# Shaping a minibinder against an Entamoeba START domain

The surface that the binder covers is a helix bearing an exposed tryptophan, bordered by hydrophobic loops and by strands carrying polar and aromatic side chains. It belongs to a START domain-containing protein from Entamoeba.

The target sequence, possibly one domain of that protein: MTTSKISPEQLEAMKKKIDEEEQEFFKELAEKGDWNPCKSKDNAKLWYKDDRATGIKKMKINALIPARMQCVIDALLVPENRVSWEVLVDGMKQIEDFGDGYTMHHITTKTVGLVVGRRDFVHFRRIRGPEGIDKKKENQVDARVVIDISAEHPDYPANSKEFTRATTLFCATIFREFKNPDGKYYTSYDTITQSNINGYVPSWLVNTATSSSTLDWYNSLEKCAMKLSKEQEKKEGDKK

The starting design, a helical minibinder of 65 residues: SDDLDEELEDIMEELEDEMGSPEAFKEFLEEVVDFVEENIAAGKDEEEVNREALKFLRKYLEKLR

All structures and outcomes here are computed, and none is confirmed by experiment. Each mutant is made from, and compared with, the reference, meaning the best design so far.

## Leu8 to Thr

What is threonine in place of Leu8 likely to do to binding?

It is predicted to diminish it, so leucine stays. Both side chains rest against target Trp204 from the binder's first helix, but the smaller, more polar threonine probably covers the ring less well.

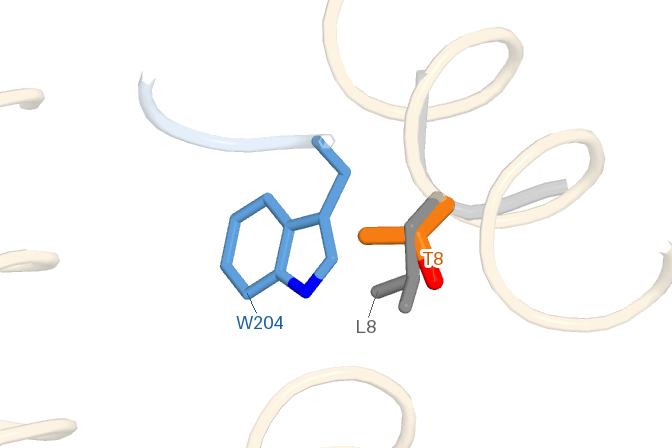
Threonine in place of Leu8 beside target Trp204, with the old side chain gray, the new one orange and the target blue. In every panel, a dashed line is a polar contact in that particular model; only those that persist from model to model count as bonds in the text.

## Glu37 to Gly

How does glycine in place of Glu37 change binding?

It boosts predicted binding, and this mutant becomes the reference. The glutamate, in the second helix, lies against target Val115, which glycine hardly reaches. Binder Lys26 also loses its salt bridge to target Asp216. These losses do not explain the gain, though removing a charge beside a hydrophobic loop may help.

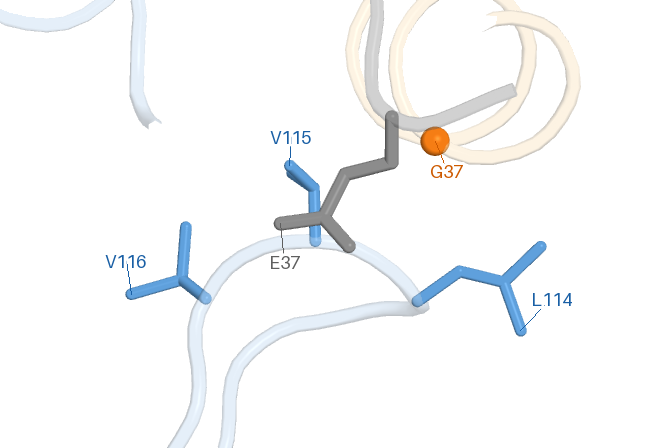
Glycine in place of Glu37, with target Leu114, Val115 and Val116.

## Asp2 to Ala, Glu9 to Trp

What is the verdict on alanine in place of Asp2 with tryptophan in place of Glu9?

The pair is predicted to be beneficial, and both carry forward. Asp2 only grazes target Arg52, and alanine makes no lasting contact. Glu9 touches the target's Trp204, hydrogen-bonds to its Asn207 and pairs with its Lys57, but sits near the like charge of its Asp50.

Tryptophan instead spreads across target Tyr48, Lys57, Asn207, Thr208 and Ser211. Binder Glu6 inherits both the salt bridge and the nearby like charge, while binder Asp5 gains a hydrogen bond to target Ser203. The broad ring plausibly helps, although neither mutation is tested alone.

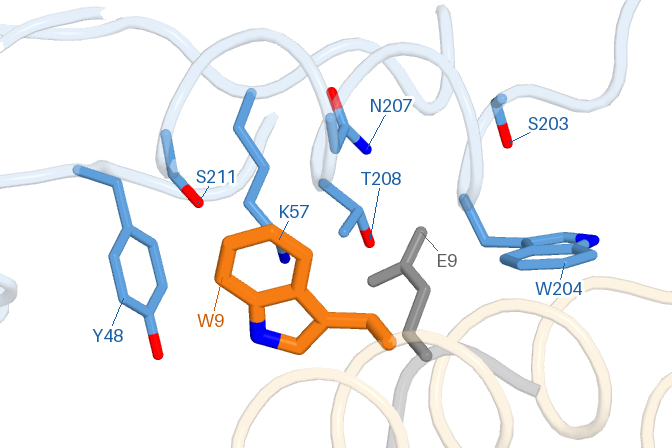
Tryptophan in place of Glu9, with target Tyr48, Lys57, Asn207, Thr208 and Ser211.

## Leu8 to Lys, Glu16 to Ala

Is binding diminished with lysine in place of Leu8 and alanine in place of Glu16?

Yes, predicted binding falls sharply, and the reference stands. Lysine still meets target Trp204 but brings charge into a hydrophobic cluster, while alanine gives up the salt bridge to target Lys39. Binder Asp5 gains contact with the target tryptophan as binder Val36 loses it. Either mutation could be costly.

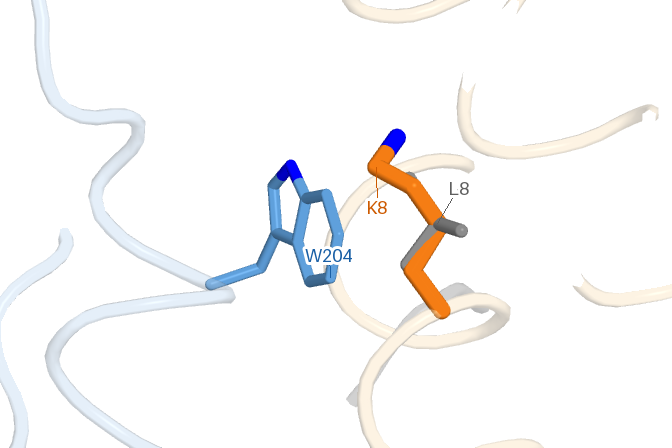
Lysine in place of Leu8, with target Trp204.

## Leu57 to Met

What is methionine in place of Leu57 likely to do to binding?

It is expected to weaken it and is dropped. This third-helix position touches target Trp204 either way, so the contacts leave the result unexplained. Branched leucine may fit more snugly than flexible methionine.

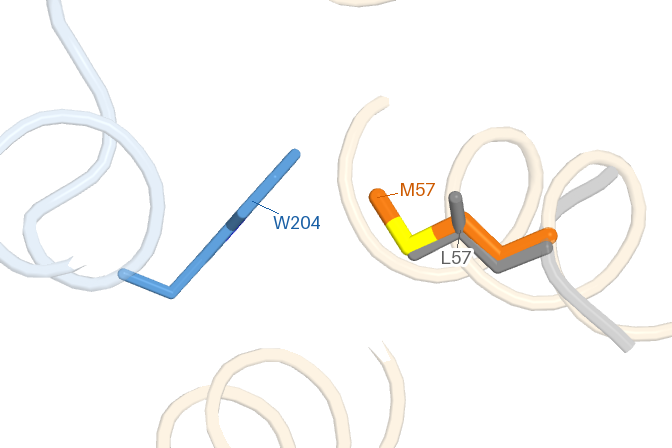
Methionine in place of Leu57, with target Trp204.

## Glu6 to Gln

Briefly, how does glutamine in place of Glu6 change binding?

It leaves modelled binding about as it is, and glutamate stays. Attraction to target Lys57 and repulsion from target Asp50 disappear together, and may roughly cancel.

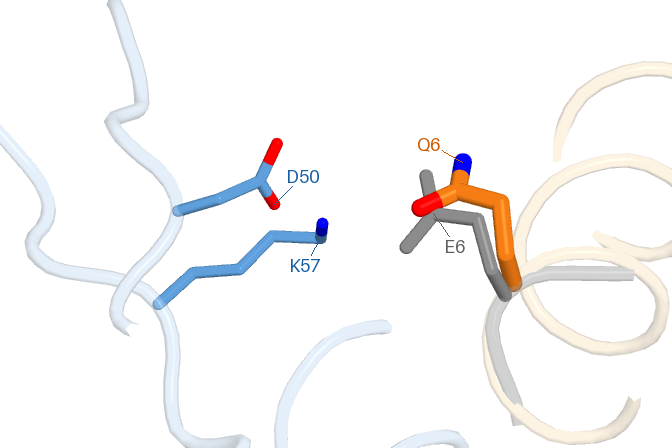
Glutamine in place of Glu6, with target Asp50 and Lys57.

## Glu13 to Gln, Glu46 to Met

What is the verdict on glutamine in place of Glu13 with methionine in place of Glu46?

The computed effect is beneficial, making this the new reference. Neither glutamate holds a steady target contact. Gln13 brushes target Cys38, Thr208 and Ser211. Met46, in the third helix, lies along target Tyr200, Val201 and Pro202 and forms a backbone hydrogen bond with that tyrosine. A pliable nonpolar chain seems suited to this loop, though both mutations may contribute.

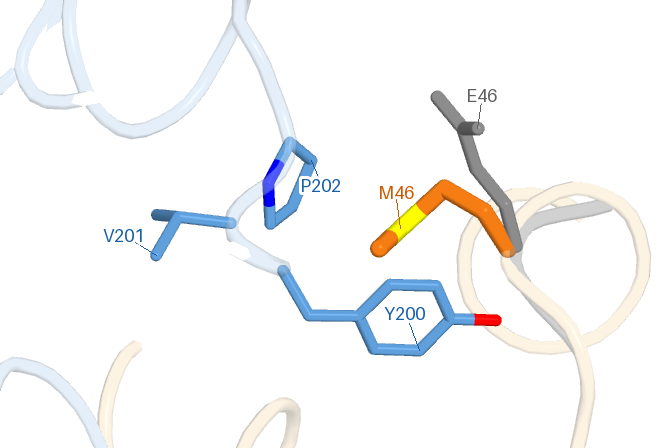
Methionine in place of Glu46, with target Tyr200, Val201 and Pro202.

## Gln13 to Trp, Asn50 to Trp

Is binding diminished with tryptophan in place of both Gln13 and Asn50?

Yes, in the prediction it is, so neither is kept. Trp13 reaches target Cys38, Lys39 and Tyr48, with a backbone hydrogen bond to the lysine. Trp50 trades a hydrogen bond to target Trp204 for packing against that ring and target Pro202. Meanwhile, binder Met46 loses its hold on target Tyr200 and Val201, suggesting that the added bulk disrupts more than it supplies.

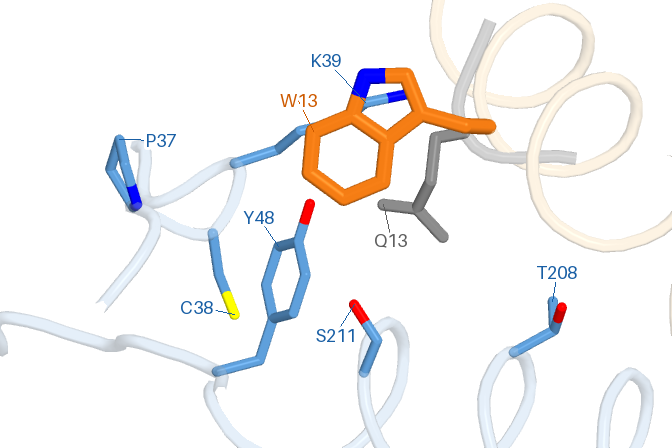
Tryptophan in place of Gln13, with target Cys38, Lys39 and Tyr48.

## Trp9 to Thr, Val36 to Phe

What are threonine in place of Trp9 and phenylalanine in place of Val36 likely to do to binding?

They are predicted to diminish it greatly and are discarded. Threonine merely skims target Lys57 and Trp204, abandoning tryptophan's broad footprint. Phenylalanine keeps the target's Pro202 and Leu205 but exchanges its Trp204 for its Val115. Binder Glu6 also parts from target Lys57 and Asp50, and binder Met46 from target Val201. Lost packing at either mutated site could be responsible.

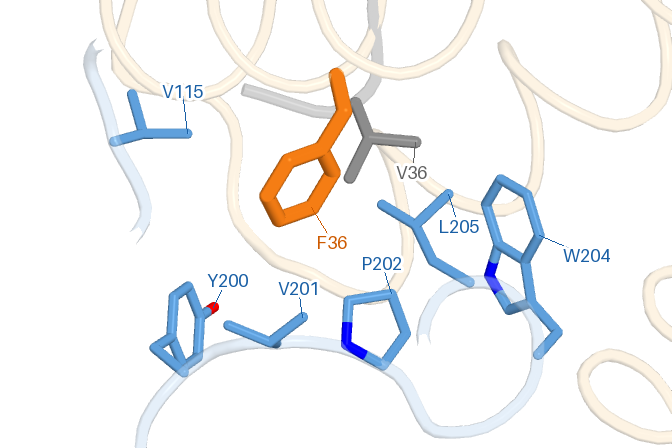
Phenylalanine in place of Val36, with target Val115, Pro202, Trp204 and Leu205.

## Asp5 to Lys, Ala53 to Gly

In short, how do lysine in place of Asp5 and glycine in place of Ala53 change binding?

They erode predicted binding, leaving the reference unchanged. Aspartate hydrogen-bonds to target Ser203 and leans on target Trp204, whereas lysine scarcely meets either. Glycine removes the methyl group that touches the same tryptophan and may also loosen the third helix.

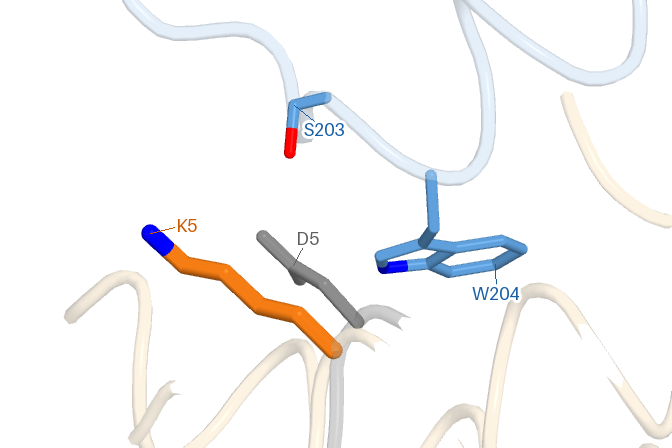
Lysine in place of Asp5, with target Ser203 and Trp204.

## Met46 to Tyr

What is the verdict on tyrosine in place of Met46?

It is about neutral in the prediction, so methionine remains. Tyrosine keeps the target's Pro202 and hydrogen-bonds to the backbone of its Ser203, but releases its Tyr200 and Val201. Binder Asp5 loses its own bond to that serine. Gains and losses appear to balance.

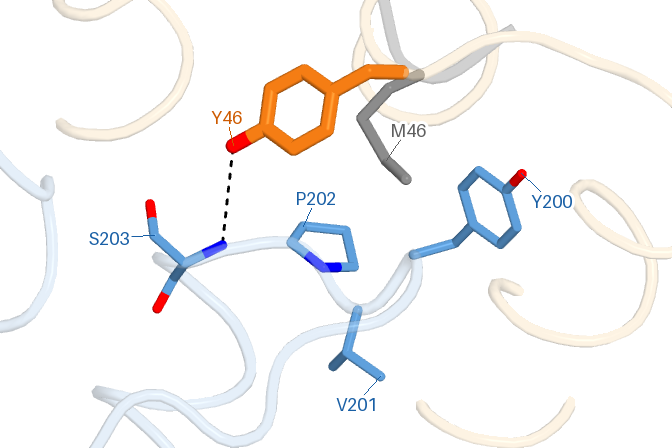
Tyrosine in place of Met46, with target Tyr200, Val201, Pro202 and Ser203.

## Gln13 to Glu, Phe25 to Trp

Is binding diminished with glutamate in place of Gln13 and tryptophan in place of Phe25?

Yes, modelled binding is weaker, and both are set aside. Glutamate loses glutamine's light contacts. Tryptophan, in the second helix, retains packing against target Thr208 and Ser212 and adds a hydrogen bond to the serine. The contacts offer no clear cause, but the restored charge or larger ring may fit poorly.

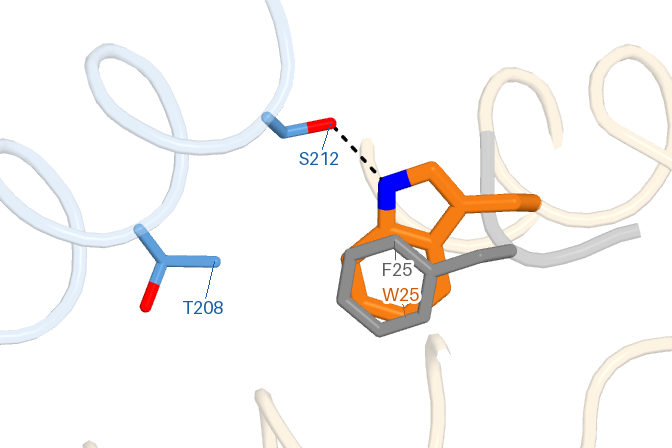
Tryptophan in place of Phe25, with target Thr208 and Ser212.

## Leu29 to Val, Val33 to Pro

What are valine in place of Leu29 and proline in place of Val33 likely to do to binding?

They are expected to weaken it severely, so the reference holds. The shorter Val29 loses target Ala209, and binder Phe25 loses target Thr208. Proline still touches target Leu205, but it lacks a backbone amide hydrogen and may distort the second helix.

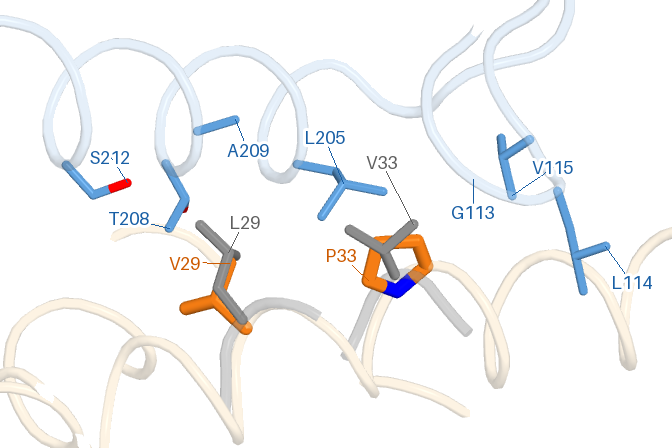
Valine in place of Leu29 and proline in place of Val33, with target Leu205, Thr208 and Ala209.

## Trp9 to Leu, Asp34 to Met

Put briefly, how do leucine in place of Trp9 and methionine in place of Asp34 change binding?

They erode computed binding heavily, and neither carries forward. Position 34 touches target Leu114 either way. Leucine meets only target Trp204, vacating the patch around target Tyr48, and binder Asp5 and Glu6 lose their polar contacts. Hydrophobicity alone may be insufficient at position 9.

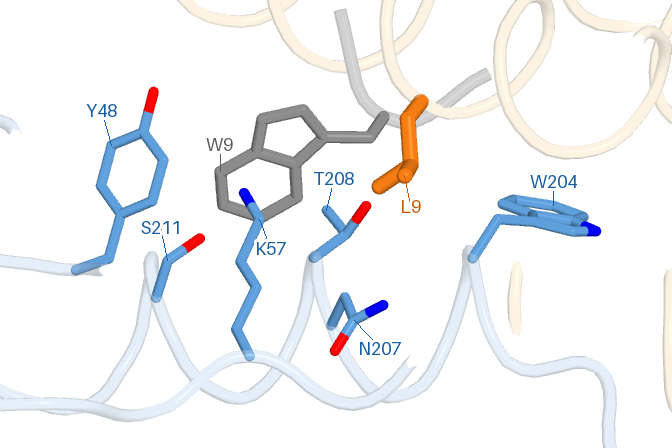
Leucine in place of Trp9, with target Tyr48, Lys57, Trp204 and Asn207.

## Asp45 to Tyr, Ala53 to Arg

What is the verdict on tyrosine in place of Asp45 with arginine in place of Ala53?

The pair is predicted to be highly detrimental and is dropped. In the reference, loop residue Asp45 grazes target Tyr200 and Ala53 sits against target Trp204. The mutant cannot be placed reliably, so its contacts are unknown. Crowding by the long, charged arginine is one possible cause.

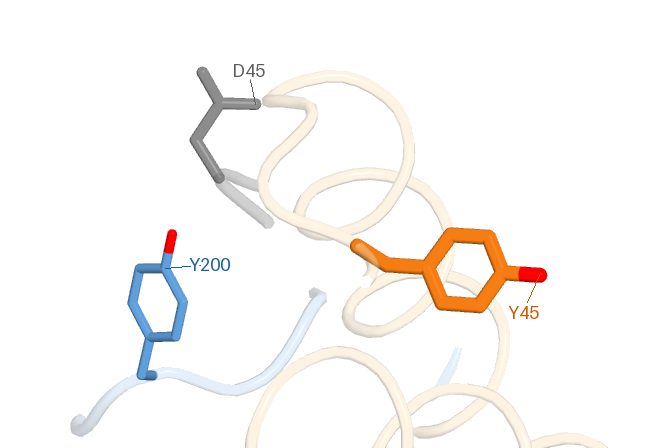
Tyrosine in place of Asp45 near target Tyr200, with the mutant laid onto the reference's pose.

## Leu29 to Val, Ala53 to Leu

Is binding diminished with valine in place of Leu29 and leucine in place of Ala53?

No, predicted binding is essentially undiminished, though the reference stays. Val29 keeps target Ala209 this time, and Leu53 keeps target Trp204. Binder Val32 and Val36 leave that ring and binder Asp5 loses its hydrogen bond, but Val32 gains target Leu205 and binder Asp34 adds contacts with target Gly113 and Leu114. This points toward proline as the earlier problem, unless Leu53 compensates for valine here.

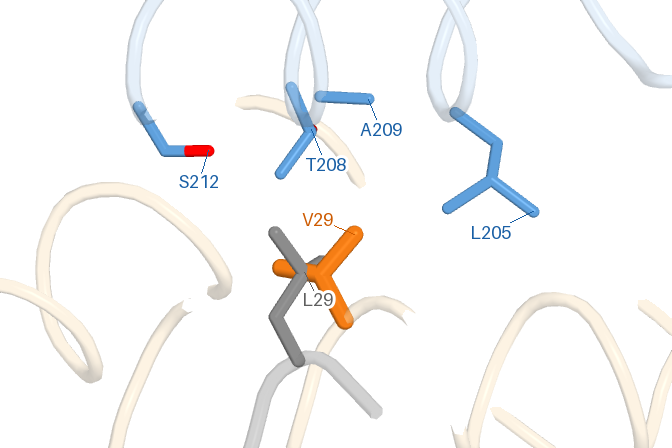
Valine in place of Leu29, with target Leu205, Thr208, Ala209 and Ser212.

## Asp5 to Gly, Lys44 to Arg

What are glycine in place of Asp5 and arginine in place of Lys44 likely to do to binding?

They are predicted to do next to nothing and are not adopted. Glycine loses the bond to target Ser203 and most contact with target Trp204, while arginine loses a glancing contact with target Tyr200. Binder Met46 loosens its grip, perhaps offset by new packing from binder Leu29 and Asn50. Asp5 therefore looks dispensable.

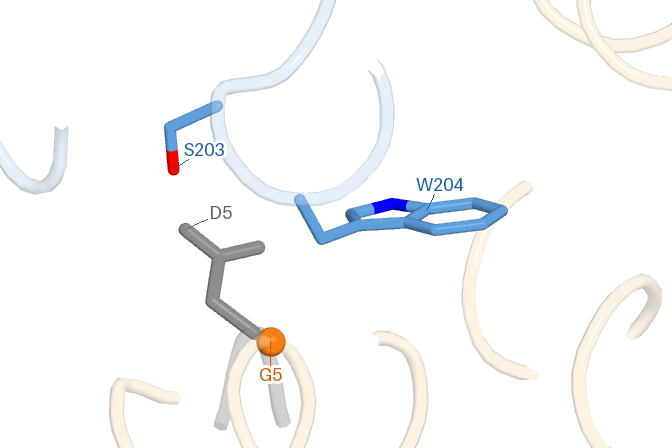
Glycine in place of Asp5, with target Ser203 and Trp204.

## What this target wants from a binder

The best design carries Ala2, Trp9, Gln13, Gly37 and Met46. It is predicted to bind far better than the start, with a confidently modelled interface.

Its sequence: SADLDEELWDIMQELEDEMGSPEAFKEFLEEVVDFVGENIAAGKDMEEVNREALKFLRKYLEKLR

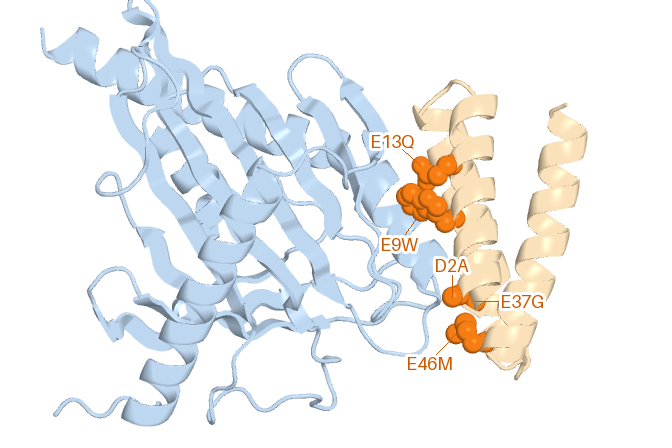
The final complex, with the target pale blue, the binder pale orange and side chains that differ from the start as orange spheres.

The predictions favor a nonpolar cradle for target Trp204, built from binder Leu8, Met12, Val32, Val36, Ala53 and Leu57, with Asn50 supplying a hydrogen bond. Binder Phe25, Leu29 and Val33 extend this packing along the target helix, and Glu16 and Lys26 add salt bridges. The favored designs have a broad aromatic ring at position 9, glycine rather than glutamate at 37, and methionine or tyrosine at 46 against target Pro202. Positions 5 and 6 appear more forgiving.

The predictions disfavor polar residues at position 8 and methionine at 57. Paired mutations also caution, less conclusively, against smaller side chains at 9, proline at 33, extra bulk at 25, 36 or 50, and glycine or arginine at 53.